# Two helices on a glutaredoxin-family protein: what each mutation does

The target is a glutaredoxin family protein from the Bacteroidota/Chlorobiota group, possibly one domain of a longer chain. The binder is a 92-residue minibinder.

Target sequence: MFARFFRRRAKPAITMIFLSKEDCHLCDVALEAVEQARRKYPFNLEIIKIQQGDEWWERYWDKIPVGLIDGAMIFKYRIEAEELVRKVKSRSQNLTS

Starting design: SEEDEEIDSFLDQFSDIISEVEKLAKKGGDEGGIDKLQREMKRLIRRFRRVLKKNPDLLRQAEDILKTLKERHSNNEEIARFARHAIRLLKS

Folding the sequences together gives this model.
């Protein structure tokens, strides 16, 4: 609860693209975990509901939900908030190095 | 976790079968290939039955993928039959 009190707020430099679709229970569960993670370690979130004909659909329609950062798949199907915080922190540290 | 790994393994293998079904759809027909994929899907669902029963969200995801497959190939009765059979297996 306490170890994050001097995190710089000059960002977030990290944006997650969260690929979703209509009527998707796993998407709802994963998004809740993503929002929980964002409350602990802020990062930008862009939610895209994929549809036939867009660039995301052909690659990801059968893997939803998907979380992408800088084009890299951070998770597919499921994620826990604590795990996501660790993954985002790791990438944030790499950006500052 | 070990259960999360099983869920991911199921979905990866499930997605591989779906991809193969779509490849056959692009070739303009079923030359016995969809029958093979149907048997592979049956074996996969039976192998992961315990994980599917324990995880209603997983079962719903698999069903939604099969419904989407049908919608993507609405004029292909062989794919519709594949999807209906797989949905029946998921719910059994």
């Amino acid at each position: 609860m306490f170890a994050r009190f001097f995190r710089r707020r000059a960002k977030p430099a990290i944006t997650m693209i969260f690929l979703s679709k209509e009527d998707c229970h796993l998407c709802d569960v994963a998004l809740e975990a993503v929002e929980q993670a964002r409350r602990k370690y802020p990062f930008n979130l862009e939610i895209i509901k994929i549809q036939q004909g867009d660039e995301w659909w052909e690659r990801y329609w059968d893997k939803i939900p998907v979380g992408l950062i800088d084009g890299a798949m951070i998770f597919k199907y499921r994620i826990e908030a604590e795990e996501l915080v660790r993954k985002v922190k790791s990438r944030s540290q790499n950006l500052t190095s | 976790s070990e259960e999360d790994e099983e869920i991911d393994s199921f979905l990866d293998q499930f997605s591989d079968i779906i991809s193969e079904v779509e490849k056959l759809a692009k070739k303009g027909g079923d030359e016995g290939g969809i029958d093979k994929l149907q048997r592979e899907m049956k074996r996969l669902i039976r192998r992961f039955r315990r994980v599917l029963k324990k995880n209603p969200d997983l079962l719903r995801q698999a069903e939604d993928i099969l419904k989407t497959l049908k919608e993507r190939h609405s004029n292909n009765e062989e794919i519709a039959r594949f999807a209906r059979h797989a949905i029946r297996l998921l719910k059994s």

In the starting design, two binder helices carry the interface. On helix 1, Asp4 and Asp12 form salt bridges with the target's Arg78 and Lys76, Ile7 and Leu11 pack on Arg78 and Tyr77, Ser15 hydrogen-bonds to Asp62, and Ile18 lies against Trp61. On helix 3, Arg60 meets His25, Gln61 packs on Leu26 and hydrogen-bonds to the backbone of Ile64, Ile65 and Thr68 cover the area around Trp61, and Arg72 pairs with Glu58.

Structures and outcomes alike are computed, not measured: every effect reported here rests on how a structure prediction model scores the interface. Whether any of these designs really binds is unknown. Each variant is compared with the current lead, the best design so far.

## Helix 1 over Tyr77 and Trp61

When compared with the current lead, does the leucine 11 to methionine variant have improved binding to the target?

Result: No, predicted binding is on a par, and the starting design stays the lead. Leu11 packs on the target's Tyr77, and Met11 does the same. Binder residues Glu22 and Leu69 also gain packing on Trp61, with no visible benefit. One likely reason for the tie is that both side chains are nonpolar and similar in size.

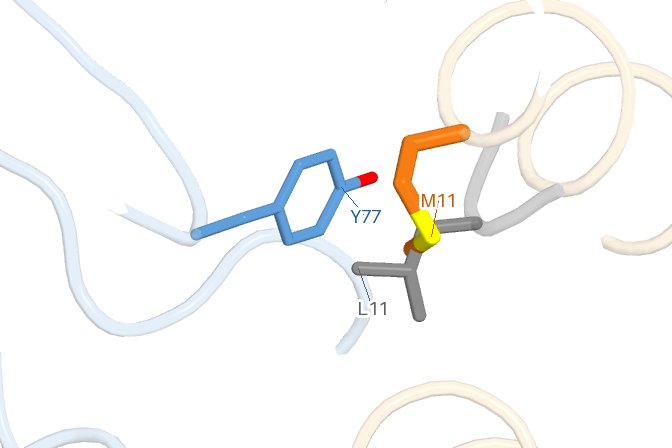
Leucine 11 to methionine beside the target's Tyr77, with the old side chain gray, the new one orange and the target's residue blue. In every panel, a dashed line is a polar contact in that particular model; the discussion ignores those that don't recur across predictions.

Real talk: is pairing isoleucine 18 to valine with glutamate 22 to lysine bad news for binding?

Result: No, good news: predicted binding rises by a large margin, and this variant becomes the lead. Glu22 made only slight contact with the target's Trp61. Lys22 packs on Trp61 and Asp62 and forms a salt bridge with Asp62, despite sitting near the like-charged Lys63. Residue 18 shifts its packing from Trp61 to Asp62. Elsewhere, the binder's Asp8 now pairs with Arg78, Leu11 packs on Arg78, and Ser15 hydrogen-bonds to Lys76. The new opposite-charge pairing at Asp62 probably helps, but the two mutations came together, so the gain can't be divided between them here.

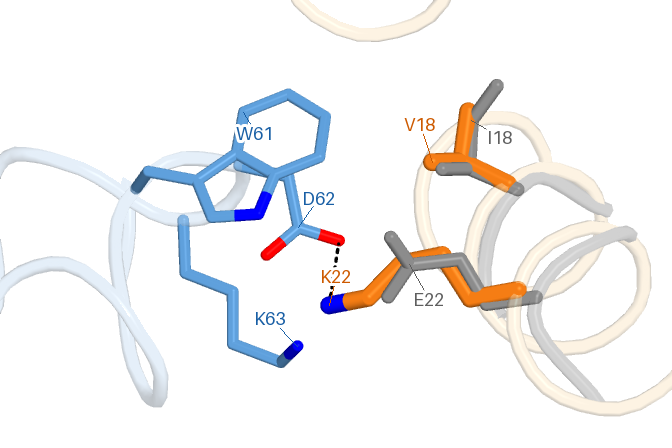
Isoleucine 18 to valine and glutamate 22 to lysine near the target's Trp61, Asp62 and Lys63, with the old binder laid onto the new pose.

## The loop after helix 1, and the two helices around Asp62

Does glycine 29 to alanine hurt the binder's binding?

Result: No, predicted binding is essentially unchanged, and the lead stays as it was. This loop residue has no steady contact with the target as glycine or as alanine. That absence probably explains the tie.

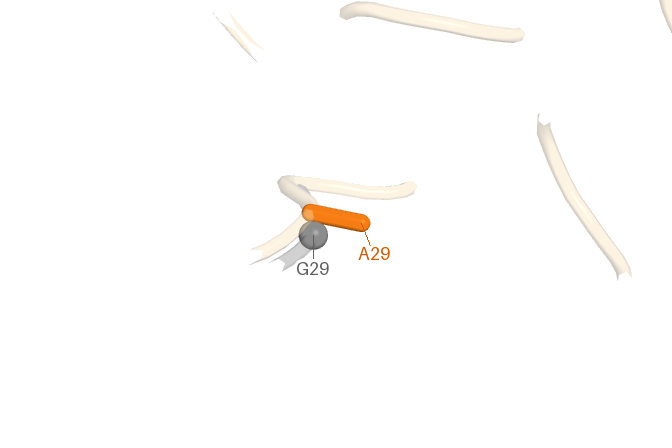
Glycine 29 to alanine in the binder's loop, with no target residue close enough to be drawn.

How would serine 15 to tryptophan, together with isoleucine 65 to leucine, change the binder's engagement with the target?

Result: It weakens predicted engagement severely, so the lead is kept. In the lead, Ser15 hydrogen-bonds to the target's Lys76 and packs on Tyr77, while Ile65 packs on Trp61 and Asp62. The variant's modelled pose is too uncertain to read new contacts from. Tryptophan is far bulkier than serine and may not fit, but the leucine change came with it, so neither can be singled out.

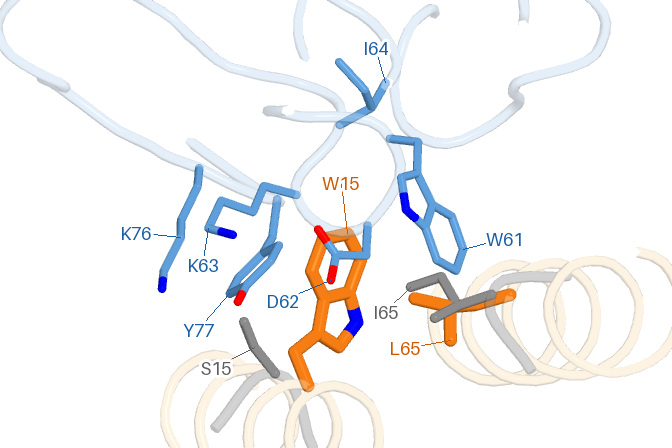
Serine 15 to tryptophan and isoleucine 65 to leucine near the target's Trp61, Asp62, Lys63, Ile64, Lys76 and Tyr77.

## Helix 1 along the target's basic residues

Can aspartate 8 to serine be regarded as beneficial for engagement of the target?

Result: No, it is predicted to be strongly detrimental, and the lead stands. Asp8 forms a salt bridge with the target's Arg78. Ser8 hardly reaches that arginine, and the binder's Leu11 also loses its packing there. The likely cause is the loss of a negative charge facing a positive one.

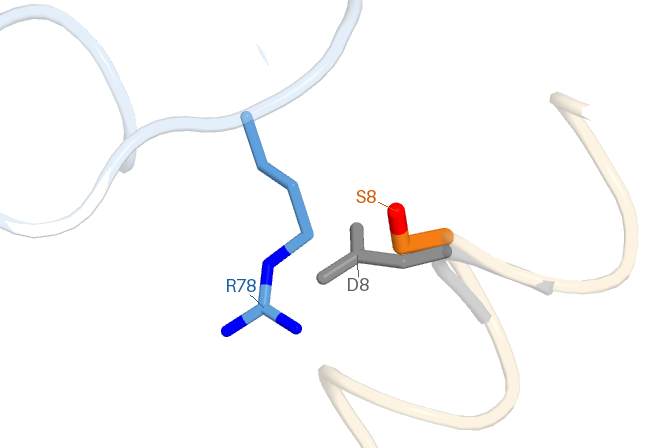
Aspartate 8 to serine by the target's Arg78, with the old binder laid onto the new pose.

Does serine 19 to aspartate improve complementarity at the interface with the target?

Result: Yes, predicted binding improves clearly, and the variant becomes the new lead. Ser19 had only marginal contact with the target's Asp62 and Lys63. Asp19 forms a salt bridge with Lys63, although it also sits close to the like-charged Asp62. The gain suggests that the attraction outweighs the repulsion.

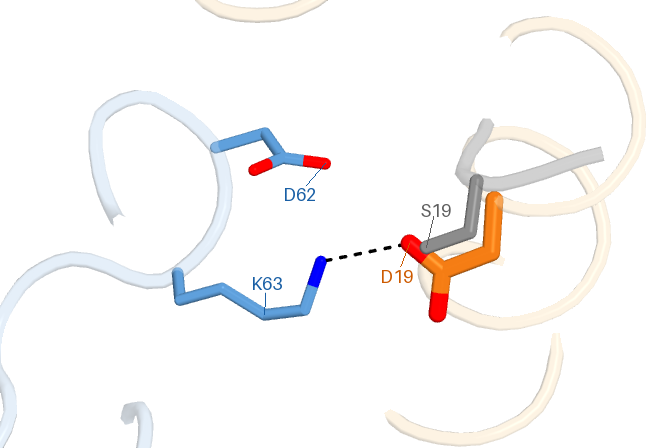
Serine 19 to aspartate near the target's Asp62 and Lys63.

When compared with the current lead, does the serine 15 to aspartate variant have improved binding to the target?

Result: No, predicted binding is on a par, and Ser15 remains in the lead. Ser15 hydrogen-bonds to the target's Lys76 and packs on Tyr77. Asp15 adds salt bridges with Lys63 and Lys76, a hydrogen bond to Tyr77 and packing on Lys63, but it comes close to Asp62. Repulsion from that acid may cancel what the new contacts offer.

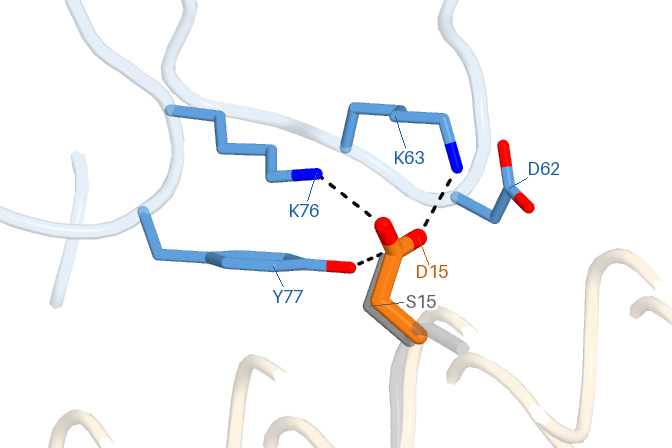
Serine 15 to aspartate near the target's Asp62, Lys63, Lys76 and Tyr77.

## Across both helices, from Arg78 to Trp57

Real talk: is lysine 22 to tyrosine, alongside glutamine 61 to methionine, bad news for binding?

Result: Yes, predicted binding suffers badly, and the lead is unchanged. Lys22 holds a salt bridge with the target's Asp62, and Gln61 packs on Leu26 while hydrogen-bonding to the backbone of Ile64. The new pose can't be trusted in detail. Tyrosine lacks lysine's positive charge and methionine lacks glutamine's amide, so either loss could contribute.

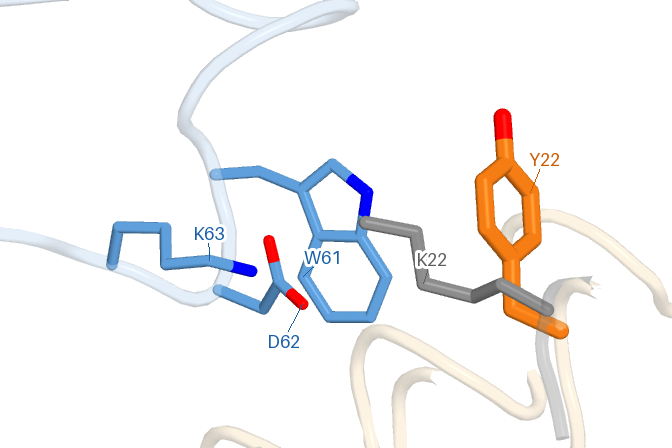
Lysine 22 to tyrosine near the target's Trp61, Asp62 and Lys63, with the variant laid onto the earlier design's pose.

Does combining aspartate 8 to tryptophan with arginine 72 to glutamine hurt the binder's binding?

Result: Yes, it hurts predicted binding by a large margin, and the lead is retained. Trp8 packs on the target's Arg78 but gives up the salt bridge. Gln72 still packs on Trp57, yet loses its packing on Trp61 and its salt bridge with Glu58. The binder's Ile7 and Asp57 lose contacts with Arg78 and His25 too. Two charge pairs vanish at once, a plausible cause that leaves the blame shared.

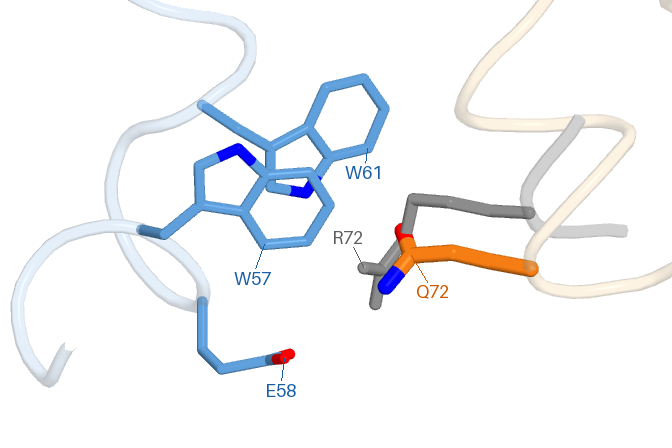
Arginine 72 to glutamine near the target's Trp57, Glu58 and Trp61.

How would isoleucine 65 to histidine, with arginine 72 to isoleucine, change the binder's engagement with the target?

Result: It weakens predicted engagement greatly, so the lead doesn't change. Ile65 packs on the target's Trp61 and Asp62, whereas His65 packs on Asp62 and Tyr77. Ile72 keeps packing on Trp61 but loses contact with Trp57 and the salt bridge with Glu58. An uncharged side chain can't replace that charge pairing, which may matter here, though the histidine could also contribute.

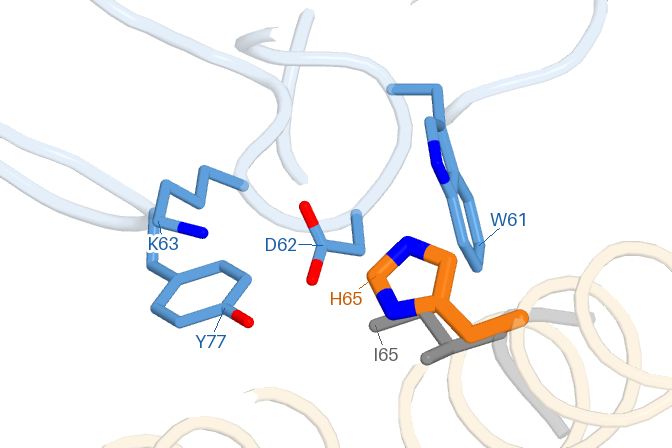
Isoleucine 65 to histidine near the target's Trp61, Asp62, Lys63 and Tyr77.

Can isoleucine 7 to tyrosine plus threonine 68 to tryptophan be regarded as beneficial for engagement of the target?

Result: No, the pair is predicted to be highly detrimental, and the lead holds. Tyr7 packs on the target's Arg78 just as Ile7 did. Trp68 keeps Thr68's packing on Trp57 and Trp61 and adds Lys21, while the binder's Arg72 loses its packing on Trp61. The larger side chain at 68 may crowd its neighbor, but these modest contact changes don't fully explain so large a drop.

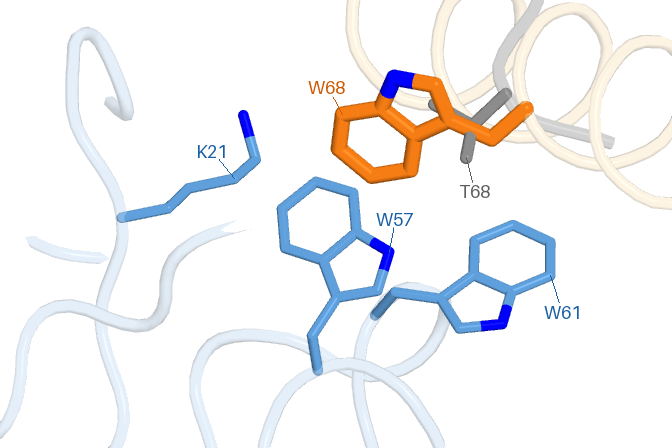
Threonine 68 to tryptophan near the target's Lys21, Trp57 and Trp61.

## Position 71 and the acidic and basic positions of helix 1

Does glutamate 71 to threonine improve complementarity at the interface with the target?

Result: No, predicted binding is unchanged, and the lead remains. Neither Glu71 nor Thr71 makes steady contact with the target, so this helix 3 position probably has little direct say in binding.

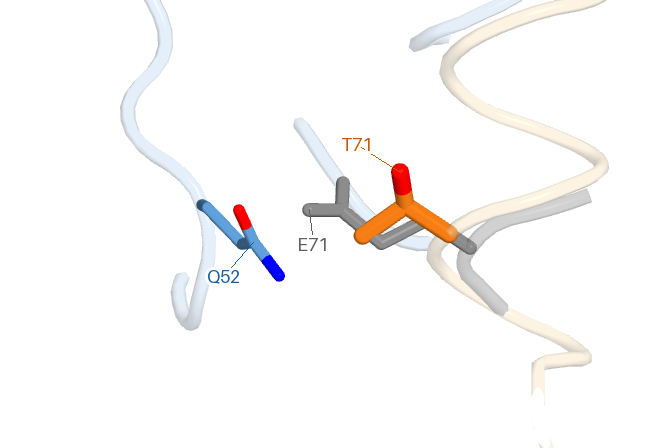
Glutamate 71 to threonine, with the target's Gln52 drawn.

When compared with the current lead, does the lysine 22 to glutamate variant have improved binding to the target?

Result: No, predicted binding declines sharply, and Lys22 stays in the lead. Glu22 loses the salt bridge with the target's Asp62 and only grazes Trp61. The binder's Asp12 gains a salt bridge with Lys76 and Val18 packs on Trp61, but Asp8 loses Arg78, and Ser15 loses Lys76 and Tyr77. Reversing the charge beside Asp62 is the likely problem. This single mutation supports lysine as an important part of the earlier paired gain, though valine 18 remains untested alone.

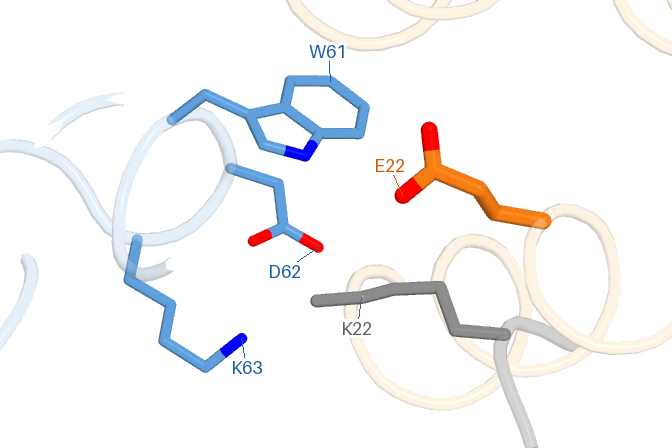
Lysine 22 to glutamate near the target's Trp61, Asp62 and Lys63.

Real talk: is serine 15 to aspartate, joined by aspartate 19 to glutamate, bad news for binding?

Result: No, it's neutral news: predicted binding holds level, and the lead is kept. Asp15 again pairs with the target's Lys63 and Lys76 while sitting near Asp62. Glu19 preserves Asp19's salt bridge with Lys63 and its closeness to Asp62. The binder's Lys22 loses packing on Asp62. Keeping the same charge at 19 probably helps explain the tie.

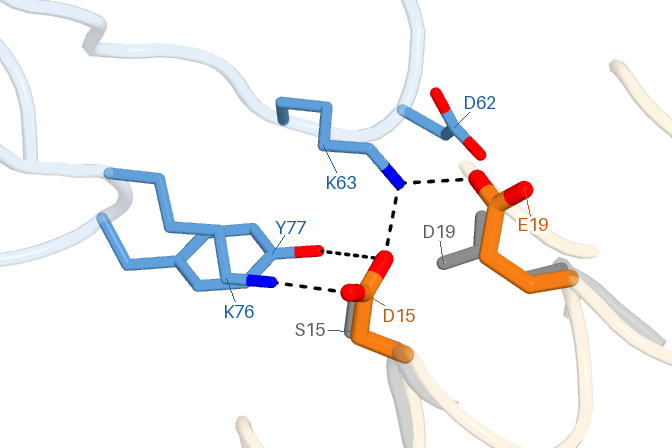
Serine 15 to aspartate and aspartate 19 to glutamate near the target's Asp62, Lys63, Lys76 and Tyr77.

Does aspartate 8 to threonine hurt the binder's binding?

Result: Yes, it hurts predicted binding substantially, and Asp8 stays in the lead. Thr8 packs on the target's Arg78 but can't form the salt bridge. The binder's Ile7, Lys22 and Asp57 also lose contacts with Arg78, Asp62 and His25 respectively. As with serine, the missing negative charge is the likeliest reason.

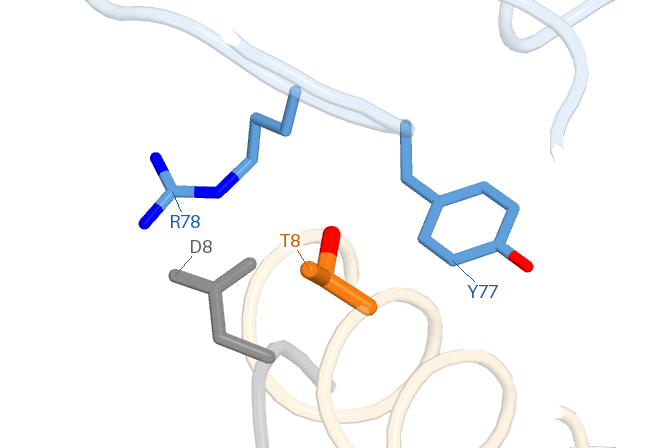
Aspartate 8 to threonine near the target's Tyr77 and Arg78.

## Helix 3 from Trp61 to His25

How would leucine 69 to arginine change the binder's engagement with the target?

Result: It weakens predicted engagement drastically, and the lead stays put. Leu69 packs on the target's Trp61. With Arg69, the model doesn't settle on a dependable pose, so its contacts are unknown. A charged side chain is probably a poor replacement for a nonpolar one against this aromatic surface.

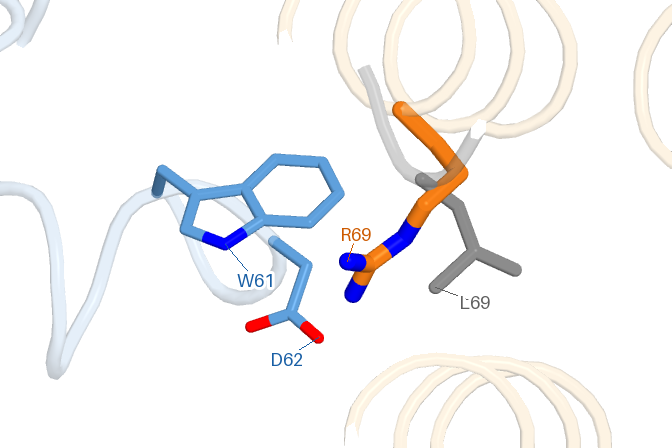
Leucine 69 to arginine near the target's Trp61 and Asp62.

Can aspartate 57 to threonine be regarded as beneficial for engagement of the target?

Result: No, it is predicted to be inconsequential, and the lead is unaltered. The binder's Asp57 hydrogen-bonds to the target's His25 and packs on it. Thr57 loses the hydrogen bond but keeps the packing and adds Leu26, a trade that may balance out.

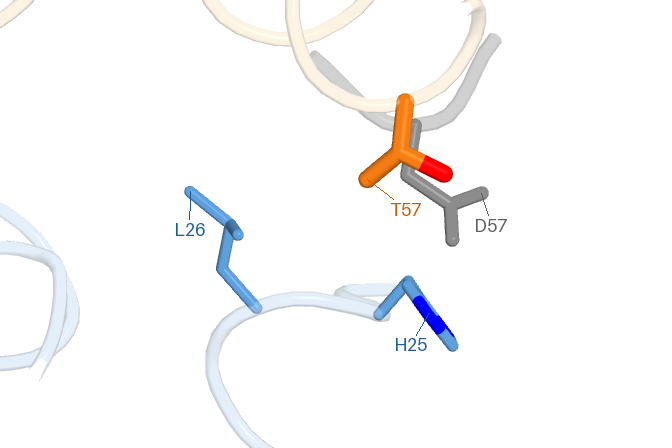
Aspartate 57 to threonine near the target's His25 and Leu26.

Does glutamine 61 to histidine improve complementarity at the interface with the target?

Result: Yes, predicted binding improves clearly, and this variant takes the lead. His61 keeps Gln61's packing on the target's Leu26 and its hydrogen bond to the backbone of Ile64, then adds packing on Tyr77. The binder's Asp4 gains a backbone hydrogen bond to Arg78 and Lys22 packs on Trp61, while Ile65 loses Trp61. The aromatic ring of histidine probably suits Tyr77 while its polarity preserves the older hydrogen bond.

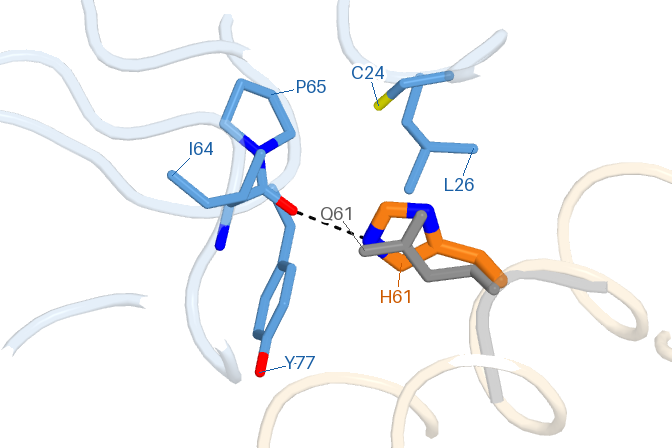
Glutamine 61 to histidine near the target's Cys24, Leu26, Ile64, Pro65 and Tyr77.

## The finished interface

That variant is the overall best, with a large predicted improvement over the starting design. It carries four mutations: isoleucine 18 to valine, serine 19 to aspartate, glutamate 22 to lysine and glutamine 61 to histidine.

Final design: SEEDEEIDSFLDQFSDIVDEVKKLAKKGGDEGGIDKLQREMKRLIRRFRRVLKKNPDLLRHAEDILKTLKERHSNNEEIARFARHAIRLLKS

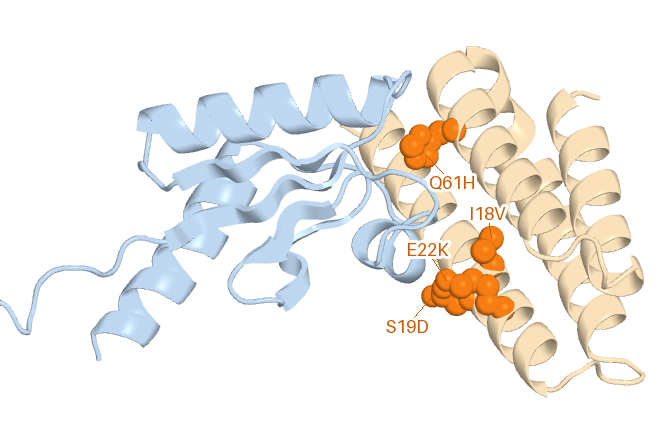
The whole final complex, with the target pale blue, the binder pale orange and the side chains that differ from the start shown as orange spheres.

## What this target wants from a binder

The predictions favor a charge pattern on helix 1 that answers the target's own. Position 8 needs an acid for Arg78: serine and threonine each fare much worse, as does tryptophan in a pair. Position 19 favors an acid for Lys63, and position 22 favors lysine for Asp62. Position 15 tolerates serine or aspartate; tryptophan there appears only in a failed pair, so caution is fair.

On helix 3, position 69 favors a nonpolar side chain against Trp61, and arginine is best avoided. Position 61 favors histidine, which combines packing with a hydrogen bond. Arg72 pairs with Glu58, and both variants that replace it lose heavily in prediction, but always alongside another mutation. Ile65 and Thr68 also look worth keeping, with the same doubt.

Some positions are more forgiving. Leucine and methionine are predicted to be equivalent at 11, as are aspartate and threonine at 57. Positions 29 and 71, without steady target contacts, offer little predicted leverage. The broad lesson is to match charge with opposite charge, keep nonpolar packing on Trp61, and be wary of swapping a salt bridge for packing alone.